# Reshaping a nanobody against an Arthrobacter universal stress protein

The target is a universal stress protein from Arthrobacter: MVEPAQFKKIVVGVDGSDSSVQALLQAQALAVPLGATLEAVTCWEIPQLYDRYVVLQADDFRDSAEKVQQDALTRAFGNEVPRNVTARLVHGSPKSALIEESKSASMLVLGRRGHGRFAGHLFGSVSSSLVVHAHCPVLVVQLPDAGEASSA

The starting nanobody, numbered sequentially along its chain, is: QVQLVESGGGSVQPGESLRLSCQASGRTFSELAMAWYRQAPGKQRELVARIYRNGFELYGDSAWGRFTISRDNTRNTVYLQMTSLNVEDTAVYYCNGRRYSGPYGDYEEEYWGRGTQVTVSS

In silico complex, binder last:
Amino acid sequence: MVEPAQFKKIVVGVDGSDSSVQALLQAQALAVPLGATLEAVTCWEIPQLYDRYVVLQADDFRDSAEKVQQDALTRAFGNEVPRNVTARLVHGSPKSALIEESKSASMLVLGRRGHGRFAGHLFGSVSSSLVVHAHCPVLVVQLPDAGEASSA
Amino acid sequence: QVQLVESGGGSVQPGESLRLSCQASGRTFSELAMAWYRQAPGKQRELVARIYRNGFELYGDSAWGRFTISRDNTRNTVYLQMTSLNVEDTAVYYCNGRRYSGPYGDYEEEYWGRGTQVTVSS
């Protein structure tokens, strides 16, 4: 018998990619029947190279991550984000942050990186690392085949 | 124009709770995303929590698991319920309001309160 406390929270890594939007949708489809909350986590950091060349404020990188996260949530849920969904911005690398989040999560849900061209988004190396190092079950969500969408 | 006035700050001991309030003037409160930021001595200002027009909540590192943001559009007030306070929570807490333009996170207007001091000491 699974204790109710073990299925309290599902964490989704969100980097703004199409696969992370799909991850939000599939995570919510699981969260509702399980009675779980859904926590969308987006990471931000100040790249060390940028720190050397430009005086940058943390606000700029944090606001950019918030923007990416809000766009992903809107693409997944529209203007009415479900009540069981909350968001979090975490300062740090995705690997370290999501490993840490896995310690309190019932499940992590991640998008698998396809042949996308977004730099700085969640990569296959992050999902591969979390499958090995996470402290909870990991679900990796794959985008539908893009070729099938064009045949209609 | 929008004016933001914080209240509820003060001195407490570790482990105690506080509830901050921010009263907004004007008729546009329900159109704003409201937030709490904080700045501790010698540190950069950080986002504690934001609550959007539709009630969606976003939390920063420092708030997760201990703090809850909420809003009451009928009283033009945003709240921050803080529990399990520790010394690292000592800071000036600022109320913030933003009018976002569209779904992509750009904002047209931003308002700040004067801040309220929270001090946690044993």

Every structure and effect described here comes from a computer model's assessment of the interface, and none is measured.

## Round 1: D106→N

Replacing D106 in the binder's CDR3 loop with asparagine gives a poorer predicted binder. The aspartate forms a salt bridge with target K67, while the variant cannot be placed reliably on the target. Asparagine has nearly the same shape but no charge, which suggests that the charge matters. The starting design remains the template, the best design so far.

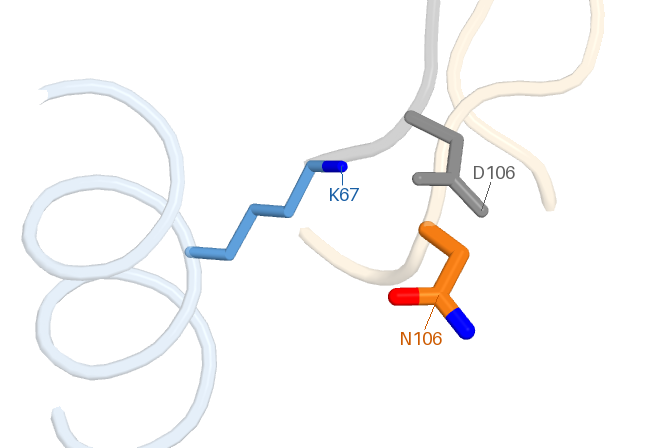
D106→N is shown beside target K67, with the old side chain in gray, the new one in orange and the target in blue. Each close-up shows one of several predicted models, with close polar atoms joined by dashes; the discussion ignores those that don't recur across predictions.

## Round 2: D106→W

With tryptophan at the same position, the design ranks far worse. The salt bridge to target K67 is no longer possible, and no convincing complex emerges. A large aromatic ring probably adds a problem of fit to the loss of charge.

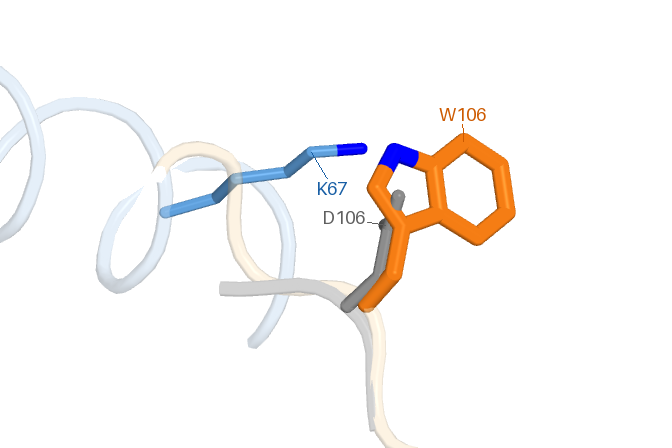
The D106→W variant is laid onto the template's pose, next to target K67.

## Round 3: R98→M

R98→M, also in CDR3, makes a much poorer predicted binder. The arginine pairs with D63 on a target helix. Methionine is also long and flexible, but it is neutral and cannot form that salt bridge. The variant's placement is uncertain, but the missing charge is a likely cause.

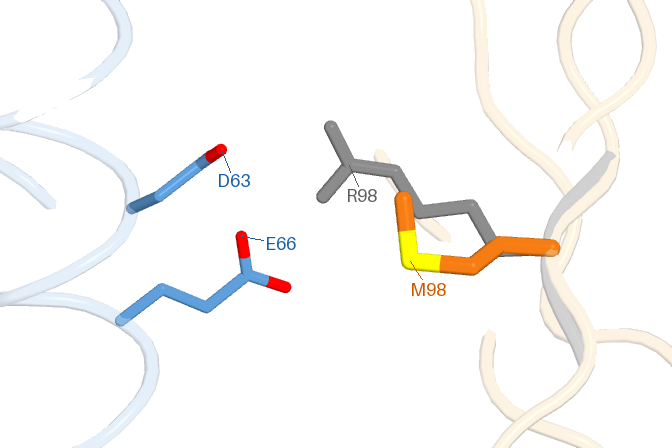
R98→M is overlaid on the template's pose, with target D63 and E66.

## Round 4: Y107→V

The design ranks far worse when valine replaces Y107 in CDR3. The tyrosine only grazes target D63, and the variant has no dependable pose, so the contacts do not explain the drop. Perhaps the ring supports the shape of the loop.

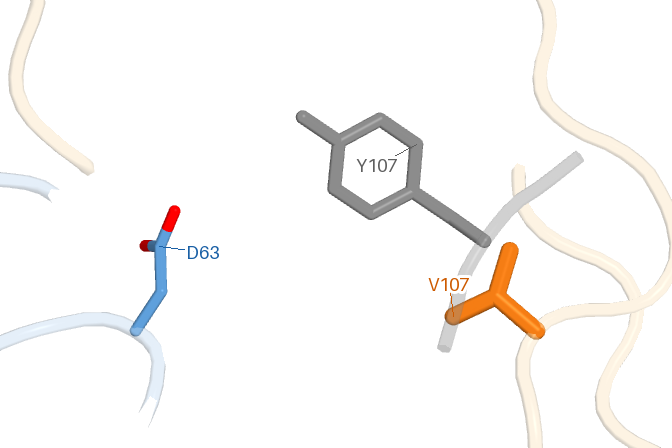
Y107→V appears alongside target D63.

## Round 5: L58→A

Trimming L58 in the binder's CDR2 to alanine yields a far poorer predicted binder. Leucine rests against E66 on a target helix and A87, R88 and L89 on a target strand. A single methyl group probably cannot fill the space between them, and the model finds no clear way to seat the variant.

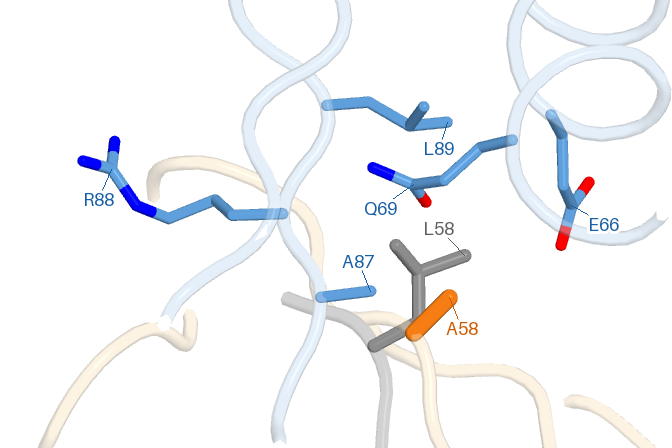
L58→A is shown among target E66, Q69, A87, R88 and L89.

## Round 6: L58→Y

A larger replacement, L58→Y, also ranks far worse. Leucine's packing against target E66 and A87 through L89 gives way to an uncertain arrangement. Taken with the alanine result, this suggests a space that needs filling but does not suit a broad, rigid ring.

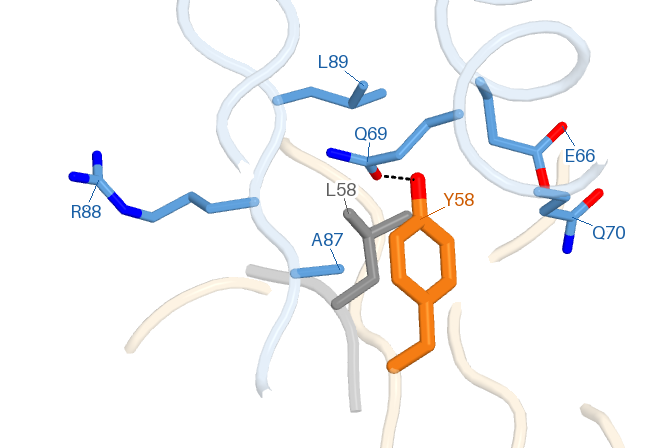
Target E66, Q69, Q70, A87, R88 and L89 surround L58→Y.

## Round 7: F56→W

Exchanging F56 in CDR2 for tryptophan produces a poorer predicted binder. Phenylalanine lies on a largely nonpolar target patch made of L73, V81, V85, T86 and A87. The variant offers no trustworthy contacts to compare. Tryptophan is hydrophobic too, so its extra bulk is the more plausible trouble.

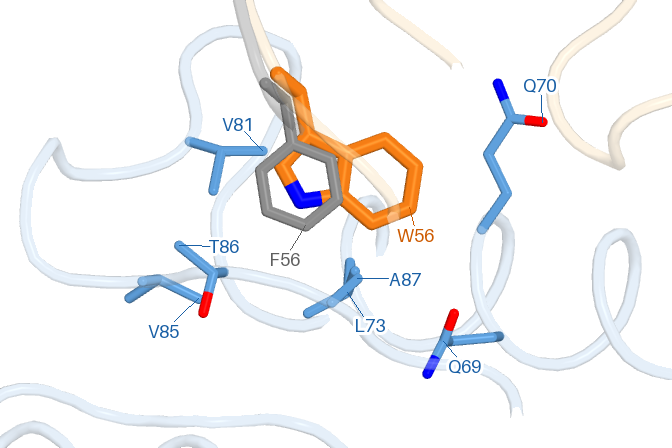
F56→W is drawn with target Q69, Q70, L73, V81, V85, T86 and A87.

## Round 8: L58→R

Arginine at binder position 58 ranks far worse than leucine. A positive charge might seem a match for target E66, but leucine also touches the target's nonpolar A87 and L89 and its positive R88. No reliable complex results, and a long, charged side chain seems ill suited to this packing role. The template is still the starting design.

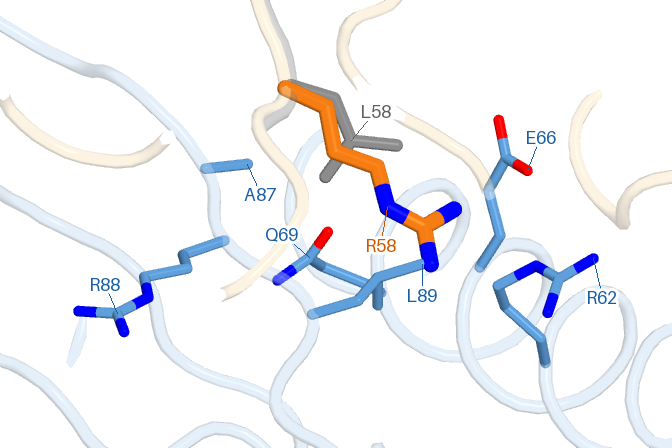
L58→R is superimposed on the template's pose, near target R62, E66, Q69, A87, R88 and L89.

## Round 9: Y104→S

Y104→S in CDR3 gives a better predicted binder. Tyrosine leans against target D71, whereas serine only brushes target K67. The contacts alone do not explain the gain, though a small polar residue may sit more easily than a ring beside this charged surface. The design with S104 becomes the template.

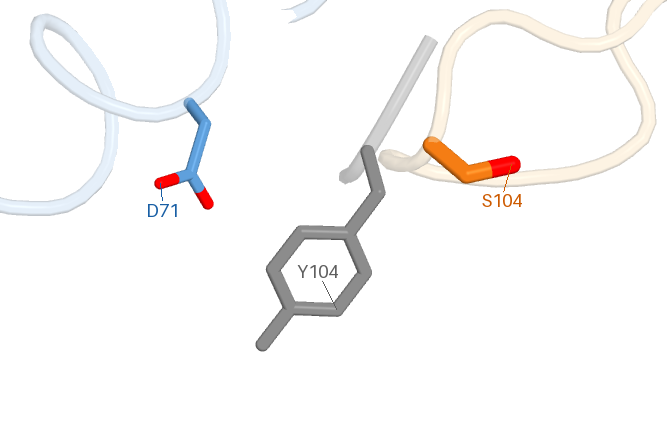
Y104→S is shown next to target D71.

## Round 10: L58→Y

Repeated on the new template, L58→Y again ranks far worse. Leucine still nestles against target E66, A87, R88 and L89, and the tyrosine variant again lacks a credible pose. The change in CDR3 appears to do nothing to relax the demands on this CDR2 position.

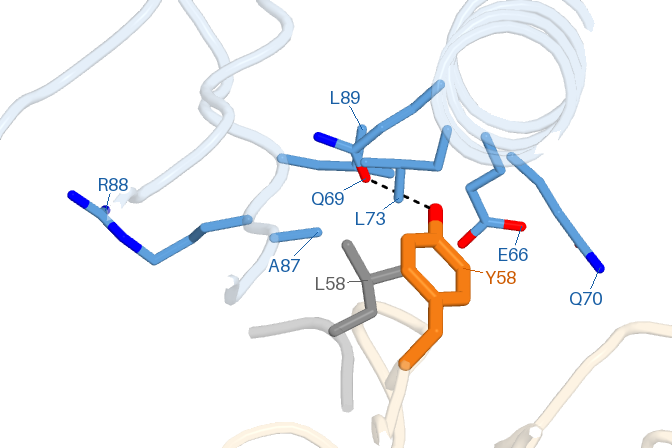
L58→Y appears with target E66, Q69, Q70, L73, A87, R88 and L89.

## Round 11: F56→L

With leucine in place of the binder's F56, the design ranks far better. Phenylalanine reaches target L73, V81, V85, T86 and A87, while leucine keeps only V85 and T86, so a wider footprint is not always an advantage.

One possible reason lies next door, where the backbones of binder E57 and Y59 hydrogen-bond to the target strand carrying A87 and L89. A smaller hydrophobic side chain may let that pairing settle more comfortably. L56 joins S104 in the template.

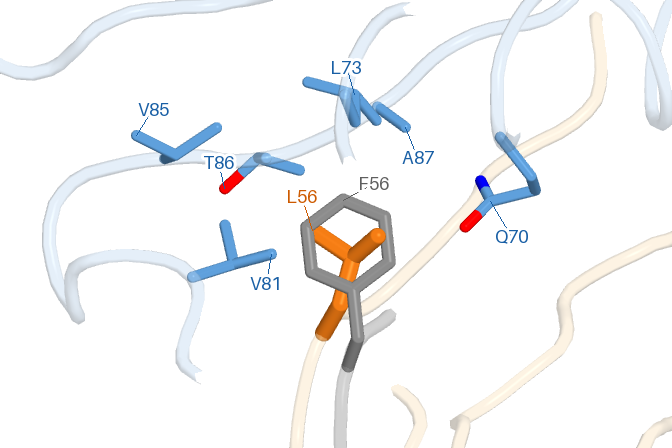
F56→L is shown against target Q70, L73, V81, V85, T86 and A87.

## Round 12: Y52→N

The CDR2 replacement Y52→N is a much poorer predicted binder. Tyrosine hydrogen-bonds to target E66 and lies against target Q70, and without it the binder's position is unresolved. Asparagine can form hydrogen bonds as well, but it is probably too short to do both jobs.

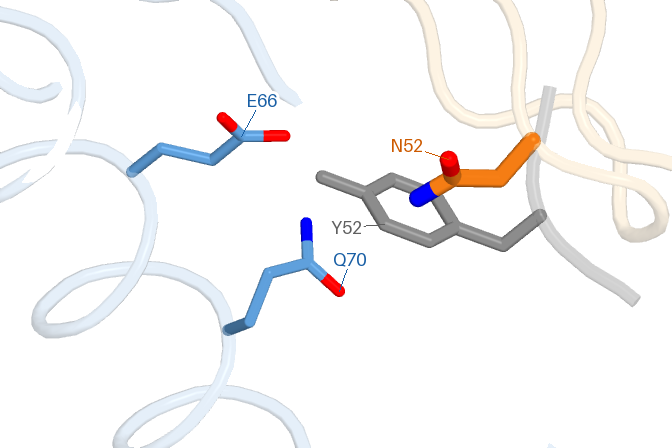
Y52→N is drawn beside target E66 and Q70.

## Round 13: Y52→T

Threonine at that position likewise ranks far worse. It retains a hydroxyl group, but holds it close to the backbone, and the variant has no well-defined pose. Both replacements suggest that tyrosine's ring is needed to meet target Q70 and carry the hydroxyl out to target E66.

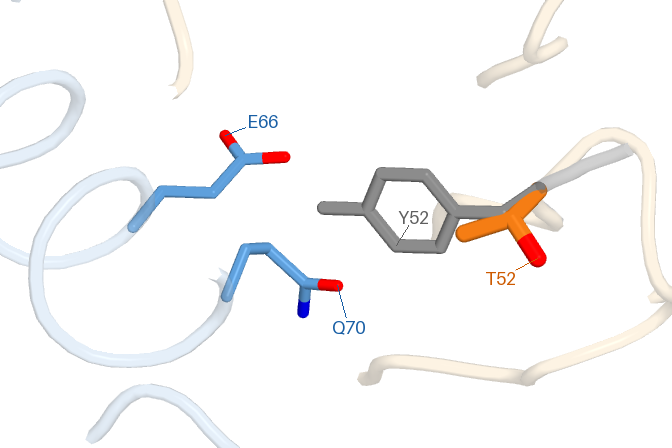
Y52→T is laid over the template's pose, with target E66 and Q70.

## Round 14: R50→K

The conservative replacement R50→K in CDR2 ranks worse. Arginine forms a salt bridge with target E66, and lysine keeps that bridge while also packing against the glutamate. No lost contact accounts for the decline. Arginine's flat, branched tip may offer better hydrogen-bond geometry at a residue that binder Y52 and Y100 also engage.

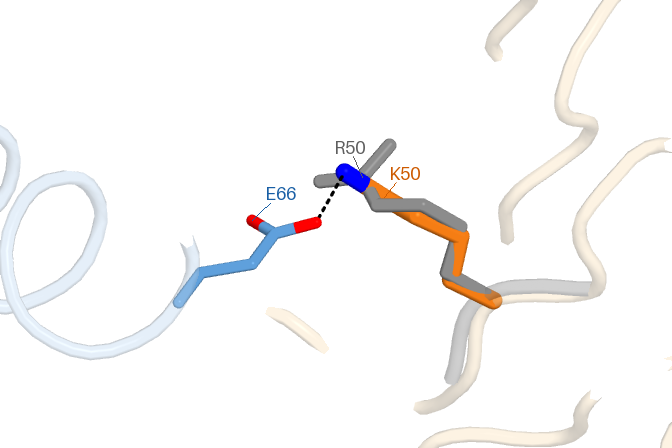
R50→K is shown with target E66.

## Round 15: P103→N

Changing P103 in CDR3 to asparagine leaves the ranking about the same. Proline makes only glancing contact with target T74. Asparagine packs against T74, makes a backbone hydrogen bond to it, and also hydrogen-bonds to target N79.

Nearby, binder G105 gains a backbone hydrogen bond to target D71, but binder D106 trades its salt bridge with target K67 for simple packing. The gains and the loss may cancel out. The template keeps P103.

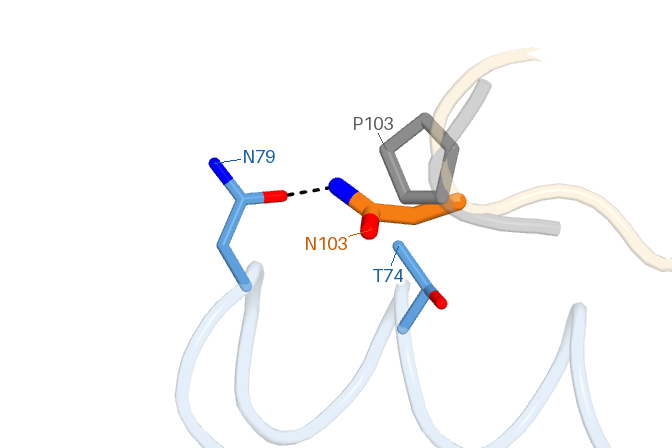
P103→N appears near target T74 and N79.

## Round 16: Y107→N

Asparagine at binder position 107 makes a far poorer predicted binder. Tyrosine's faint contact with target D63 gives way to no consistent contact at all, a difference too small to explain the result. Since valine also fares badly here, a role for the ring within the nanobody is plausible.

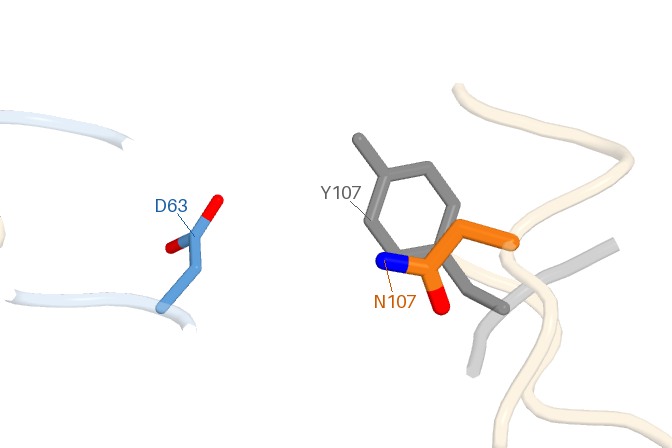
Y107→N is drawn next to target D63.

## Round 17: L56→Y

Putting tyrosine in place of the binder's L56 ranks far worse. Leucine sits against target V85 and T86, while the variant cannot be positioned with any certainty. Leucine thus comes out ahead of phenylalanine, tryptophan and tyrosine, which suggests that this patch prefers a compact aliphatic group. The template keeps L56.

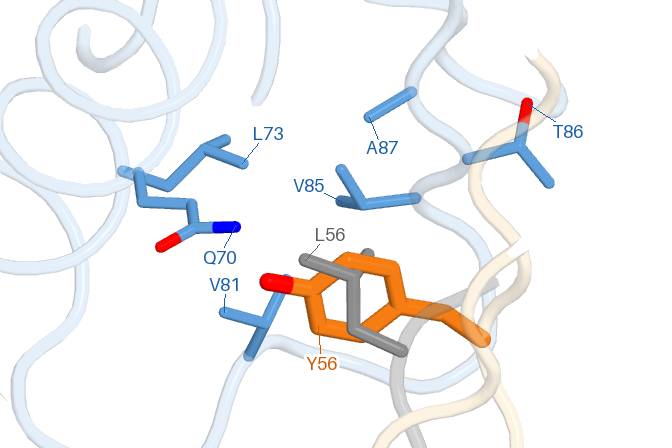
L56→Y is shown among target Q70, L73, V81, V85, T86 and A87.

## The final design and what the target favors

The best design carries Y104→S and F56→L. It ranks far better than the start, and its interface is predicted with confidence.

Its sequence is: QVQLVESGGGSVQPGESLRLSCQASGRTFSELAMAWYRQAPGKQRELVARIYRNGLELYGDSAWGRFTISRDNTRNTVYLQMTSLNVEDTAVYYCNGRRYSGPSGDYEEEYWGRGTQVTVSS

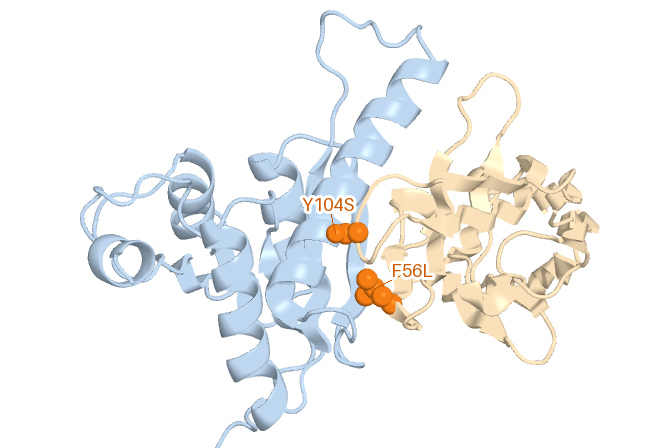
The whole final complex shows the target in pale blue and the binder in pale orange, with the side chains from F56→L and Y104→S as orange spheres.

The predictions favor a binder that engages a target strand and the neighboring helix together. Along the strand, binder E57 and Y59 pair backbone to backbone with the target at A87 and L89. From the framework, D61 meets target V90 and H91, and W64 rests on target E39 and R88, although no round tests these binder positions. Leucine is the favored side chain at both 56 and 58. Aromatic rings rank lower at 56, as do alanine, tyrosine and arginine at 58.

Along the helix, the predictions favor complementary charges and sufficient reach. Target D63 pairs with binder R98, and target K67 with binder D106. Target E66 gathers binder R50, Y52 and the untested Y100, with arginine preferred to lysine at 50 and tyrosine to short polar residues at 52. In CDR3, serine is preferred to tyrosine at 104, while Y107 is worth keeping despite its minimal contact.

The changes to avoid, by these predictions, are neutralizing the salt bridges at binder positions 98 and 106, shrinking the tyrosines at 52 and 107, and placing bulky rings at 56 or 58.